Redesigning a nanobody against a Dopa 4,5-dioxygenase family protein

Target sequence: MTKPGFIQHPWTHQRGDSMSAACVIEHIENEAMRGCGLYYEIYHHRVICRLLQLLQTLNGTDRITLTEEANRRGFTLDETSIKESRQCYSNIIREIRESQY

Starting nanobody: QVQLVESGGGLVQAGGSLRLSCAASGRTSVILDMGWFRQAPGKERDIVAAILLASGRAYYADSVKGRFTISRDNAKNTVYLQMNSLKPEDTAVYYCNADHYDVRSGDWLDSWGQGTQVTVSS

Structure prediction before any mutation:
């Protein structure tokens, strides 16, 4: 088990390579903003969709760790908070499944 | 990759109207949102309007509320900016922007158009 607040590095997937959940979320936030000003609701939607996509690739322990850190940072993943993002995320999942055939 | 092409800019008198179009083309990606930014000479690029493509919910800068309308045509992967009651301070280069997920690469990508000039004369 990795240190509290750390997950397996989500982009290298190398054994023993880990990254703090805080750094993972900061990376996602920076990618969502892309150095431009956005309406907060658009920015929030971008971050939530990236988090939902990333969570699908993580083991159960790492999911819990990342979700807890996301909550602490204001990216709550309950059904009310993700309503609009859920629809967009469902489109992403559908496209991934269709591209595999 | 999504490529964005703007059109519909031009010269118009104050009080007039223009409609900008932004067509997304290229290999298929899942587009999350699209929007319009503008940049006047010597100023920073500012967001004007944005739309979530899945829901159609739209957002506007205070300076354009009631005058501009963003809309979508998902069948054509195109968004529009209807600009009414134009003022000289609306003069700028208008840029289209899209955030999307490329299912082939697994990358989140941010695309920008080349820009279209809007000039509002008194």
């Amino acid at each position: 088990m990795t240190k509290p607040g750390f997950i397996q590095h989500p982009w290298t997937h190398q054994r023993g390579d880990s990254m703090s959940a805080a750094c993972v979320i900061e990376h996602i936030e920076n990618e969502a903003m892309r150095g431009c000003g956005l309406y907060y609701e658009i920015y929030h939607h971008r971050v939530i969709c990236r988090l939902l996509q990333l969570l699908q690739t993580l083991n159960g322990t790492d999911r819990i760790t990342l979700t807890e850190e996301a909550n602490r940072r204001g990216f709550t993943l309950d059904e009310t908070s993700i309503k609009e993002s859920r629809q967009c995320y469902s489109n992403i999942i559908r496209e991934i499944r269709e591209s595999q055939y | 990759q999504v490529q964005l092409v703007e059109s519909g800019g031009g010269l118009v008198q104050a009080g007039g109207s223009l409609r900008l179009s932004c067509a997304a083309s290229g290999r298929t990606s899942v587009i999350l949102d699209m929007g319009w930014f503008r940049q006047a000479p010597g100023k920073e690029r500012d967001i004007v309007a944005a739309i979530l493509l899945a829901s159609g919910r739209a957002y506007y800068a205070d300076s354009v509320k009631g005058r501009f309308t963003i809309s979508r045509d998902n069948a054509k992967n195109t968004v529009y900016l209807q600009m009414n009651s134009l003022k000289p301070e609306d003069t700028a280069v208008y840029y289209c922007n899209a955030d999307h997920y490329d299912v082939r690469s697994g990358d989140w990508l941010d695309s920008w158009g080349q820009g279209t000039q809007v000039t509002v004369s008194s």

The site on this Dopa 4,5-dioxygenase family protein is mostly helical. One stretch presents I42, H45, R46 and R50, another runs from E84 to S99, and a loop adds R34, G35, L38 and Y39. The nanobody meets it with all three binding loops (CDRs) and some framework. Numbering is sequential along each chain, not by an antibody scheme. None of these nanobodies has been made or assayed, so all structures and outcomes are computed.

1. T28D and D33S, both in CDR1, are predicted to bind far worse than the starting design. T28 has no steady contact, but D33 lies against target I42 and forms a salt bridge with target R46. Neutral serine cannot supply that charge, which may explain why the candidate has no reliable pose. The start remains the running best.

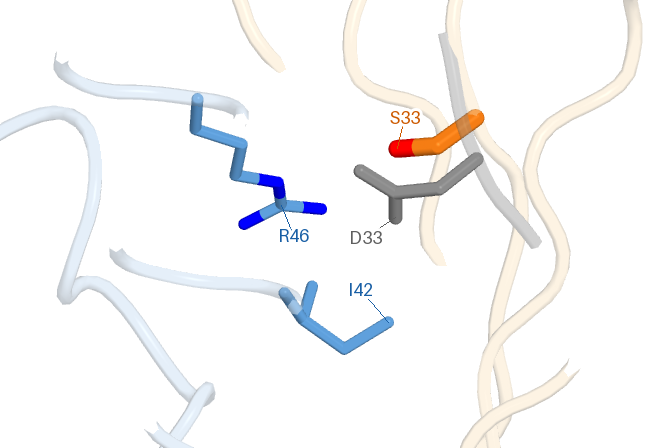
D33S beside target I42 and R46, with the old side chain gray, the new one orange and target residues blue. The close-ups each come from a single predicted structure, whose polar contacts are dashed; the description keeps to bonds found in a majority of the models.

2. A54V and R57L in CDR2, with L109Q in CDR3, are expected to reduce affinity sharply. A54 rests on target Q87, R57 pairs with target E84, and L109 grazes target R34. Branched valine may crowd its helix, but no dependable pose emerges to show the cause. All three are dropped.

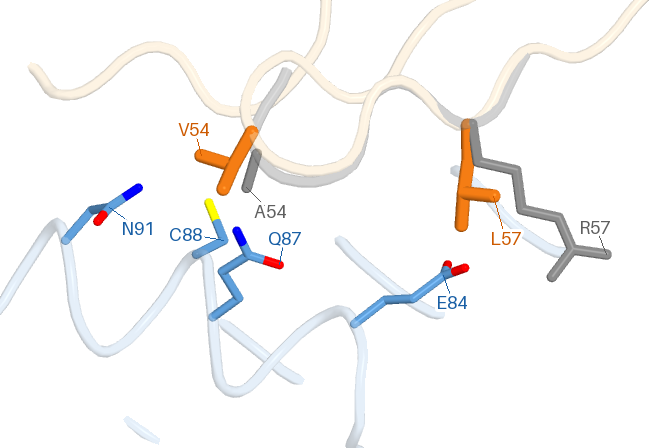
A54V and R57L, overlaid on the earlier pose, near target E84 and Q87.

3. With L52F, Y59R and L109V, predicted binding is much weaker, and the start is kept. In CDR2, L52 fits against target I42, H45 and E84, while Y59 covers target Y39, E41 and I42. Adding a ring at the first position and removing one at the second could disrupt this shared patch, though the pose is too uncertain to tell.

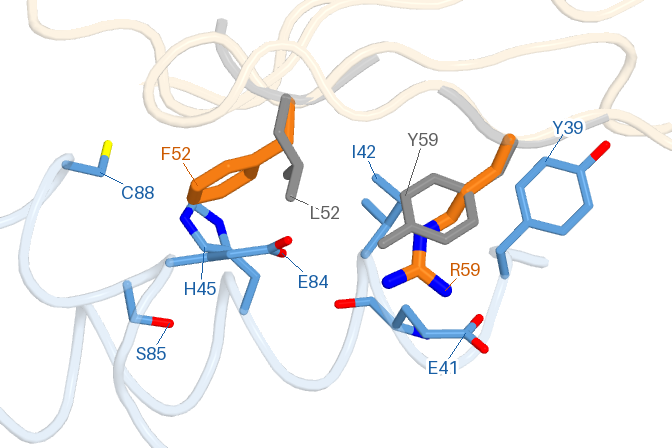
L52F and Y59R, overlaid on the earlier pose, among target Y39, E41, I42 and H45.

4. D33N, L52V and R57K are predicted to bind far more weakly and are discarded. Asparagine keeps aspartate's shape without its charge for target R46, valine has less reach toward target I42 and H45, and lysine stays positive. Even these conservative changes together leave no trustworthy pose.

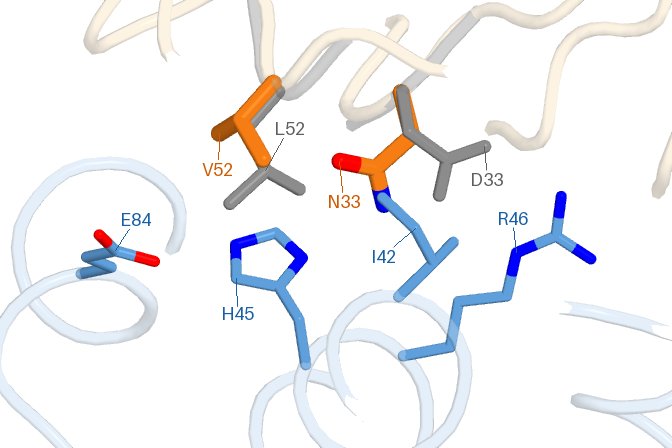
L52V and D33N, overlaid on the earlier pose, beside target I42, H45 and R46.

5. A50I, A54H and D110L are expected to reduce affinity greatly, so the start stands. The two CDR2 alanines sit against the target, A50 on Y39 and I42 and A54 on Q87, while D110 in CDR3 touches target R34. Larger residues may not fit where the alanines do, but without a credible pose this is only an inference.

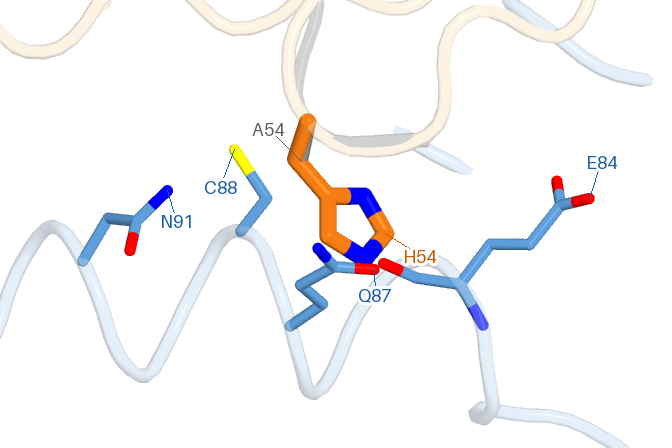
A54H, overlaid on the earlier pose, near target Q87 and C88.

6. L32S and Y59W are predicted to bind better and become the running best. In CDR1, L32 lies against target H45, C49 and C88, whereas serine only brushes H45 and C88. W59 keeps tyrosine's contacts with target Y39, E41 and I42 and adds a hydrogen bond to E41. Binder S55 gains contact with target E84, while binder Y101 and W108 lose packing on target I96 and Q53, respectively. The broader ring plausibly helps, but neither mutation is tried alone.

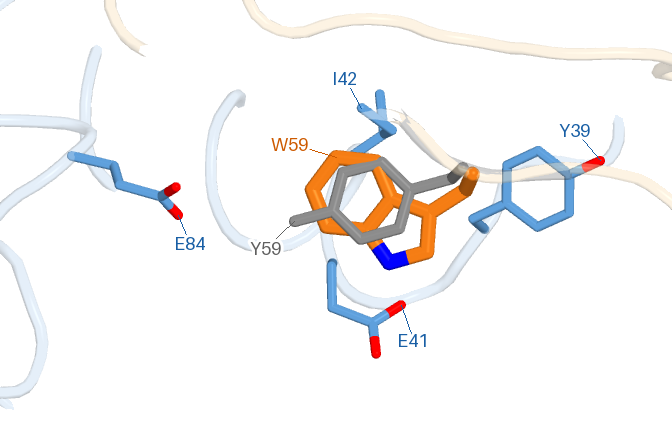
Y59W against target Y39, E41 and I42.

7. For S55G, W59P and L109K, the prediction is weaker binding, and candidate 6 stays. Glycine gives up S55's hydrogen bond to target E84, proline keeps only target E41 of tryptophan's three partners, and K109 makes no steady contact. The pose shifts, gaining contacts at target H45 but losing others at target L38, I42 and N91. Uncovering the hydrophobic patch probably contributes.

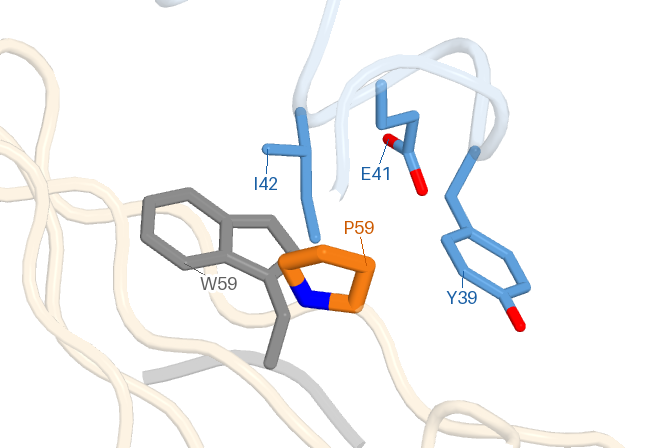
W59P beside target Y39, E41 and I42.

8. R57K, Y101F and D110Y are expected to enhance affinity, and all three join the running best. Y110 extends aspartate's lone contact with target R34 to G35 and R46, and hydrogen bonds to the R34 backbone. In CDR3, F101 keeps target Q53 and I92 and reaches I96, a greasy partner suited to a ring without a hydroxyl. K57 loses the salt bridge to target E84, which therefore seems dispensable here. Elsewhere, binder S32 gains a hydrogen bond to target H45, and binder V48 loses one to target Y39. The gain belongs to the trio.

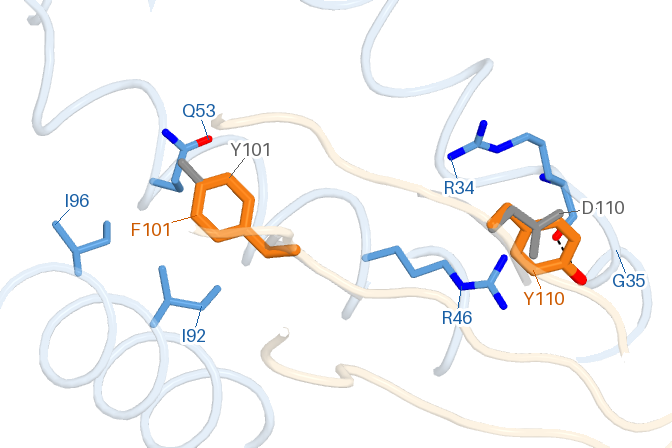
Y101F and D110Y with target R34, G35, R46, Q53, I92 and I96.

9. L52P and Y110H are predicted to bind far worse than candidate 8 and are set aside. Proline keeps target H45 but loses I42. Histidine touches only target R34, giving up G35, R46 and the backbone hydrogen bond. The pose moves and binder S32 loses its bond to target H45. Both replacements seem too short to preserve the fit.

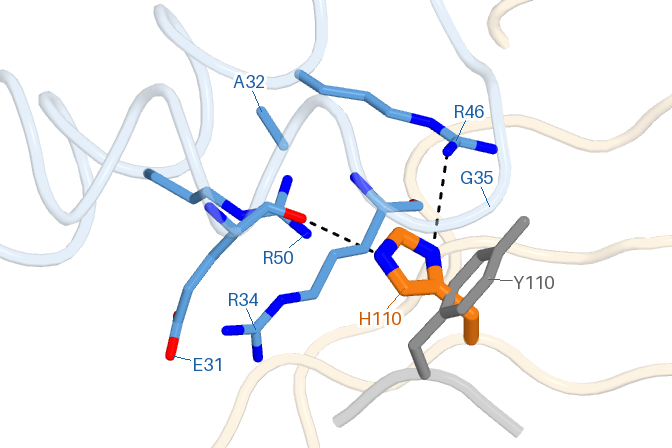
Y110H near target R34, G35 and R46.

10. D99Q, F101H and V103F, all in CDR3, are expected to reduce affinity steeply and are not kept. D99 forms salt bridges with target R34, R46 and R50, which neutral glutamine cannot replace. Histidine brings polarity to target I92 and I96, and phenylalanine adds bulk where V103 meets target E95 and I96. No reliable pose remains to separate these effects.

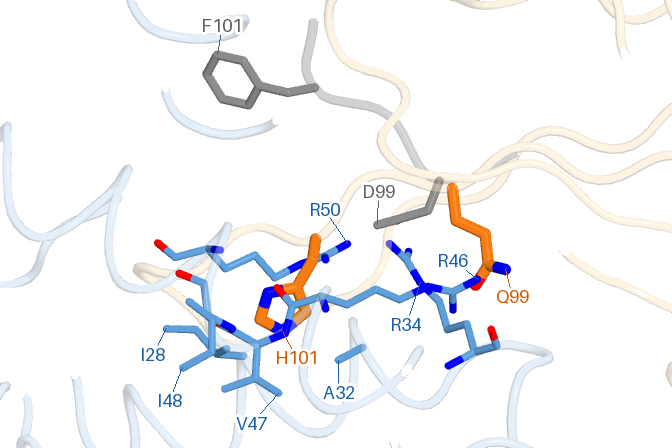
D99Q and F101H, overlaid on the earlier pose, with target R34, R46 and R50.

11. Predicted binding is much worse with D33F, W59H and D99I, leaving the running best unchanged. Both aspartates facing target R46 become hydrophobic, and histidine offers less surface to target Y39 and I42. Leaving the arginines without these charge partners is a likely reason that no convincing pose is found.

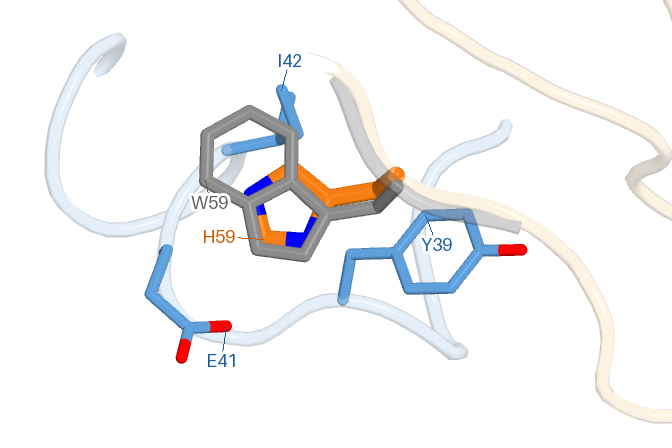
W59H, overlaid on the earlier pose, beside target Y39, E41 and I42.

12. D99Q, V103H and Y110W are predicted to bind far more weakly and are dropped. Position 99 again loses its charge, histidine replaces valine against target I96, and tryptophan lacks the hydroxyl that may link Y110 to the target R34 backbone. The pose is uncertain, so any of them could contribute.

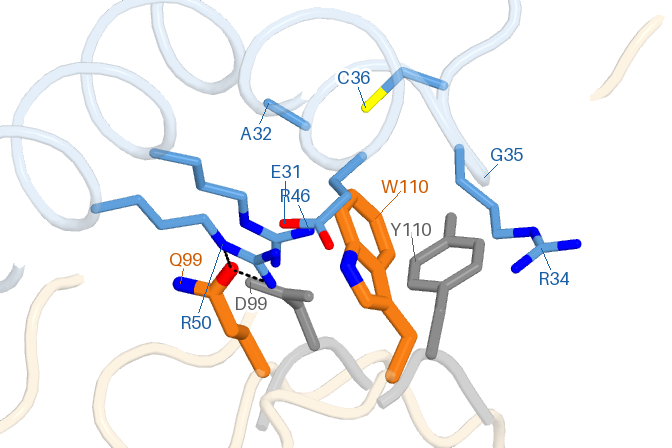
Y110W and D99Q near target R34, G35, R46 and R50.

13. K57R, D99N and V103I are expected to reduce affinity severely, so candidate 8 holds. Arginine restores the starting residue near target E84, and isoleucine adds just one carbon. Although no dependable pose results, the mildness of those changes points to D99's lost charge, which asparagine's similar shape cannot replace.

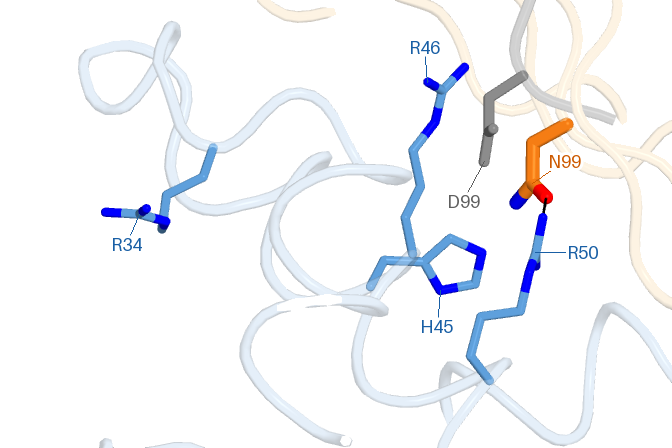
D99N among target R34, R46 and R50.

14. With L52W, V103I and Y110W, the nanobody is predicted to bind far worse, and none is retained. Both aspartates survive, yet there is no trustworthy pose. Every replacement is larger, so crowding is plausible, particularly where L52 nestles against target I42 and H45.

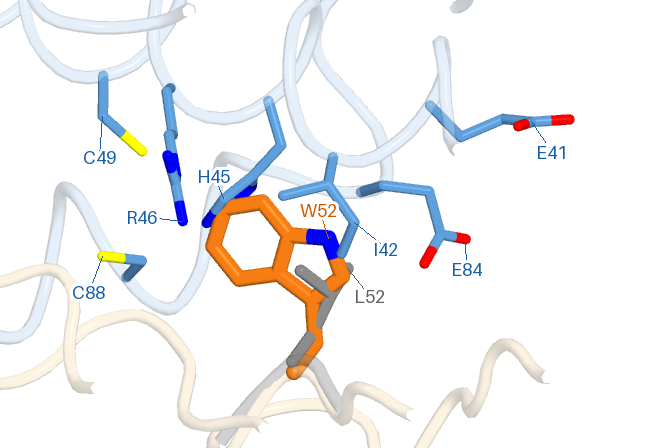
L52W, overlaid on the earlier pose, near target I42, H45 and C49.

15. K57W, D99P and Y110F are predicted to bind much more weakly and are left out. K57 only skims target E84. Proline removes D99's three salt bridges and constrains the CDR3 backbone, while phenylalanine removes Y110's hydroxyl. Lost polar contacts around target R34 may explain the unresolved pose.

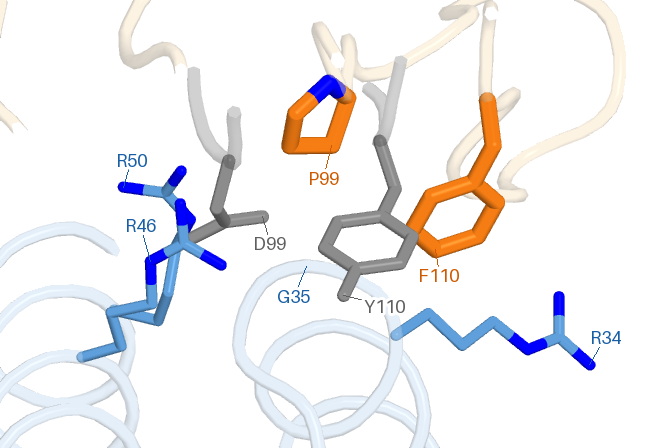
Y110F and D99P near target R34, G35, R46 and R50.

16. D33S and L52Y are expected to reduce affinity drastically and are not adopted. Serine removes a charge partner for target R46, and tyrosine puts a large ring against target I42 and H45. No credible pose is found, as in earlier candidates that enlarge L52 or neutralize D33.

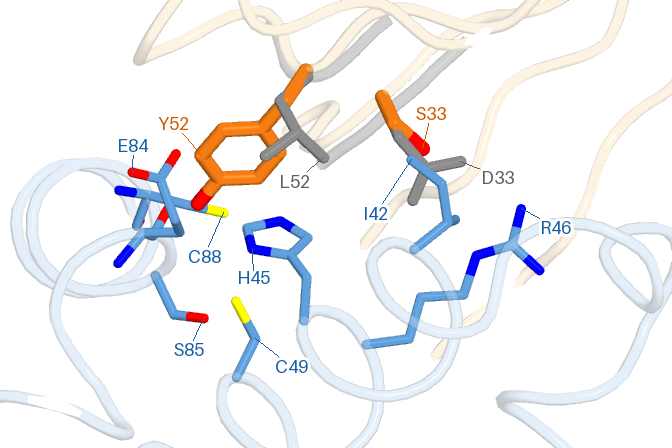
L52Y and D33S, overlaid on the earlier pose, beside target I42, H45 and R46.

The overall best is candidate 8, carrying L32S, R57K, Y59W, Y101F and D110Y. It is predicted to bind far more tightly than the start, with a confidently modelled interface.

Final nanobody: QVQLVESGGGLVQAGGSLRLSCAASGRTSVISDMGWFRQAPGKERDIVAAILLASGKAWYADSVKGRFTISRDNAKNTVYLQMNSLKPEDTAVYYCNADHFDVRSGDWLYSWGQGTQVTVSS

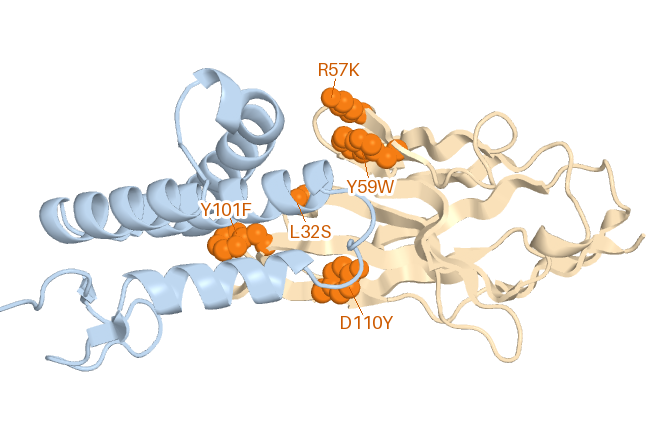
The final complex, with the target pale blue, the nanobody pale orange and side chains that differ from the start as orange spheres.

The predictions favor a binder that meets the target's arginines with acids: D33 for target R46, and D99 for target R34, R46 and R50. Around them, they favor leucine at 52 against target I42 and H45, tryptophan at 59 over target Y39 and I42, and tyrosine at 110 along the target R34 loop. W59's hydrogen bond is absent from the final model, so its packing looks the more durable feature. Binder V30, F101 and V103 supply hydrophobic cover for the helix bearing target I92 and I96, and serine at 32 bonds to target H45.

The predictions disfavor neutralizing either aspartate, resizing L52, enlarging A50, A54 or V103, and putting small or charged residues at 59. Since every candidate combines mutations, these preferences are inferred from patterns rather than isolated effects.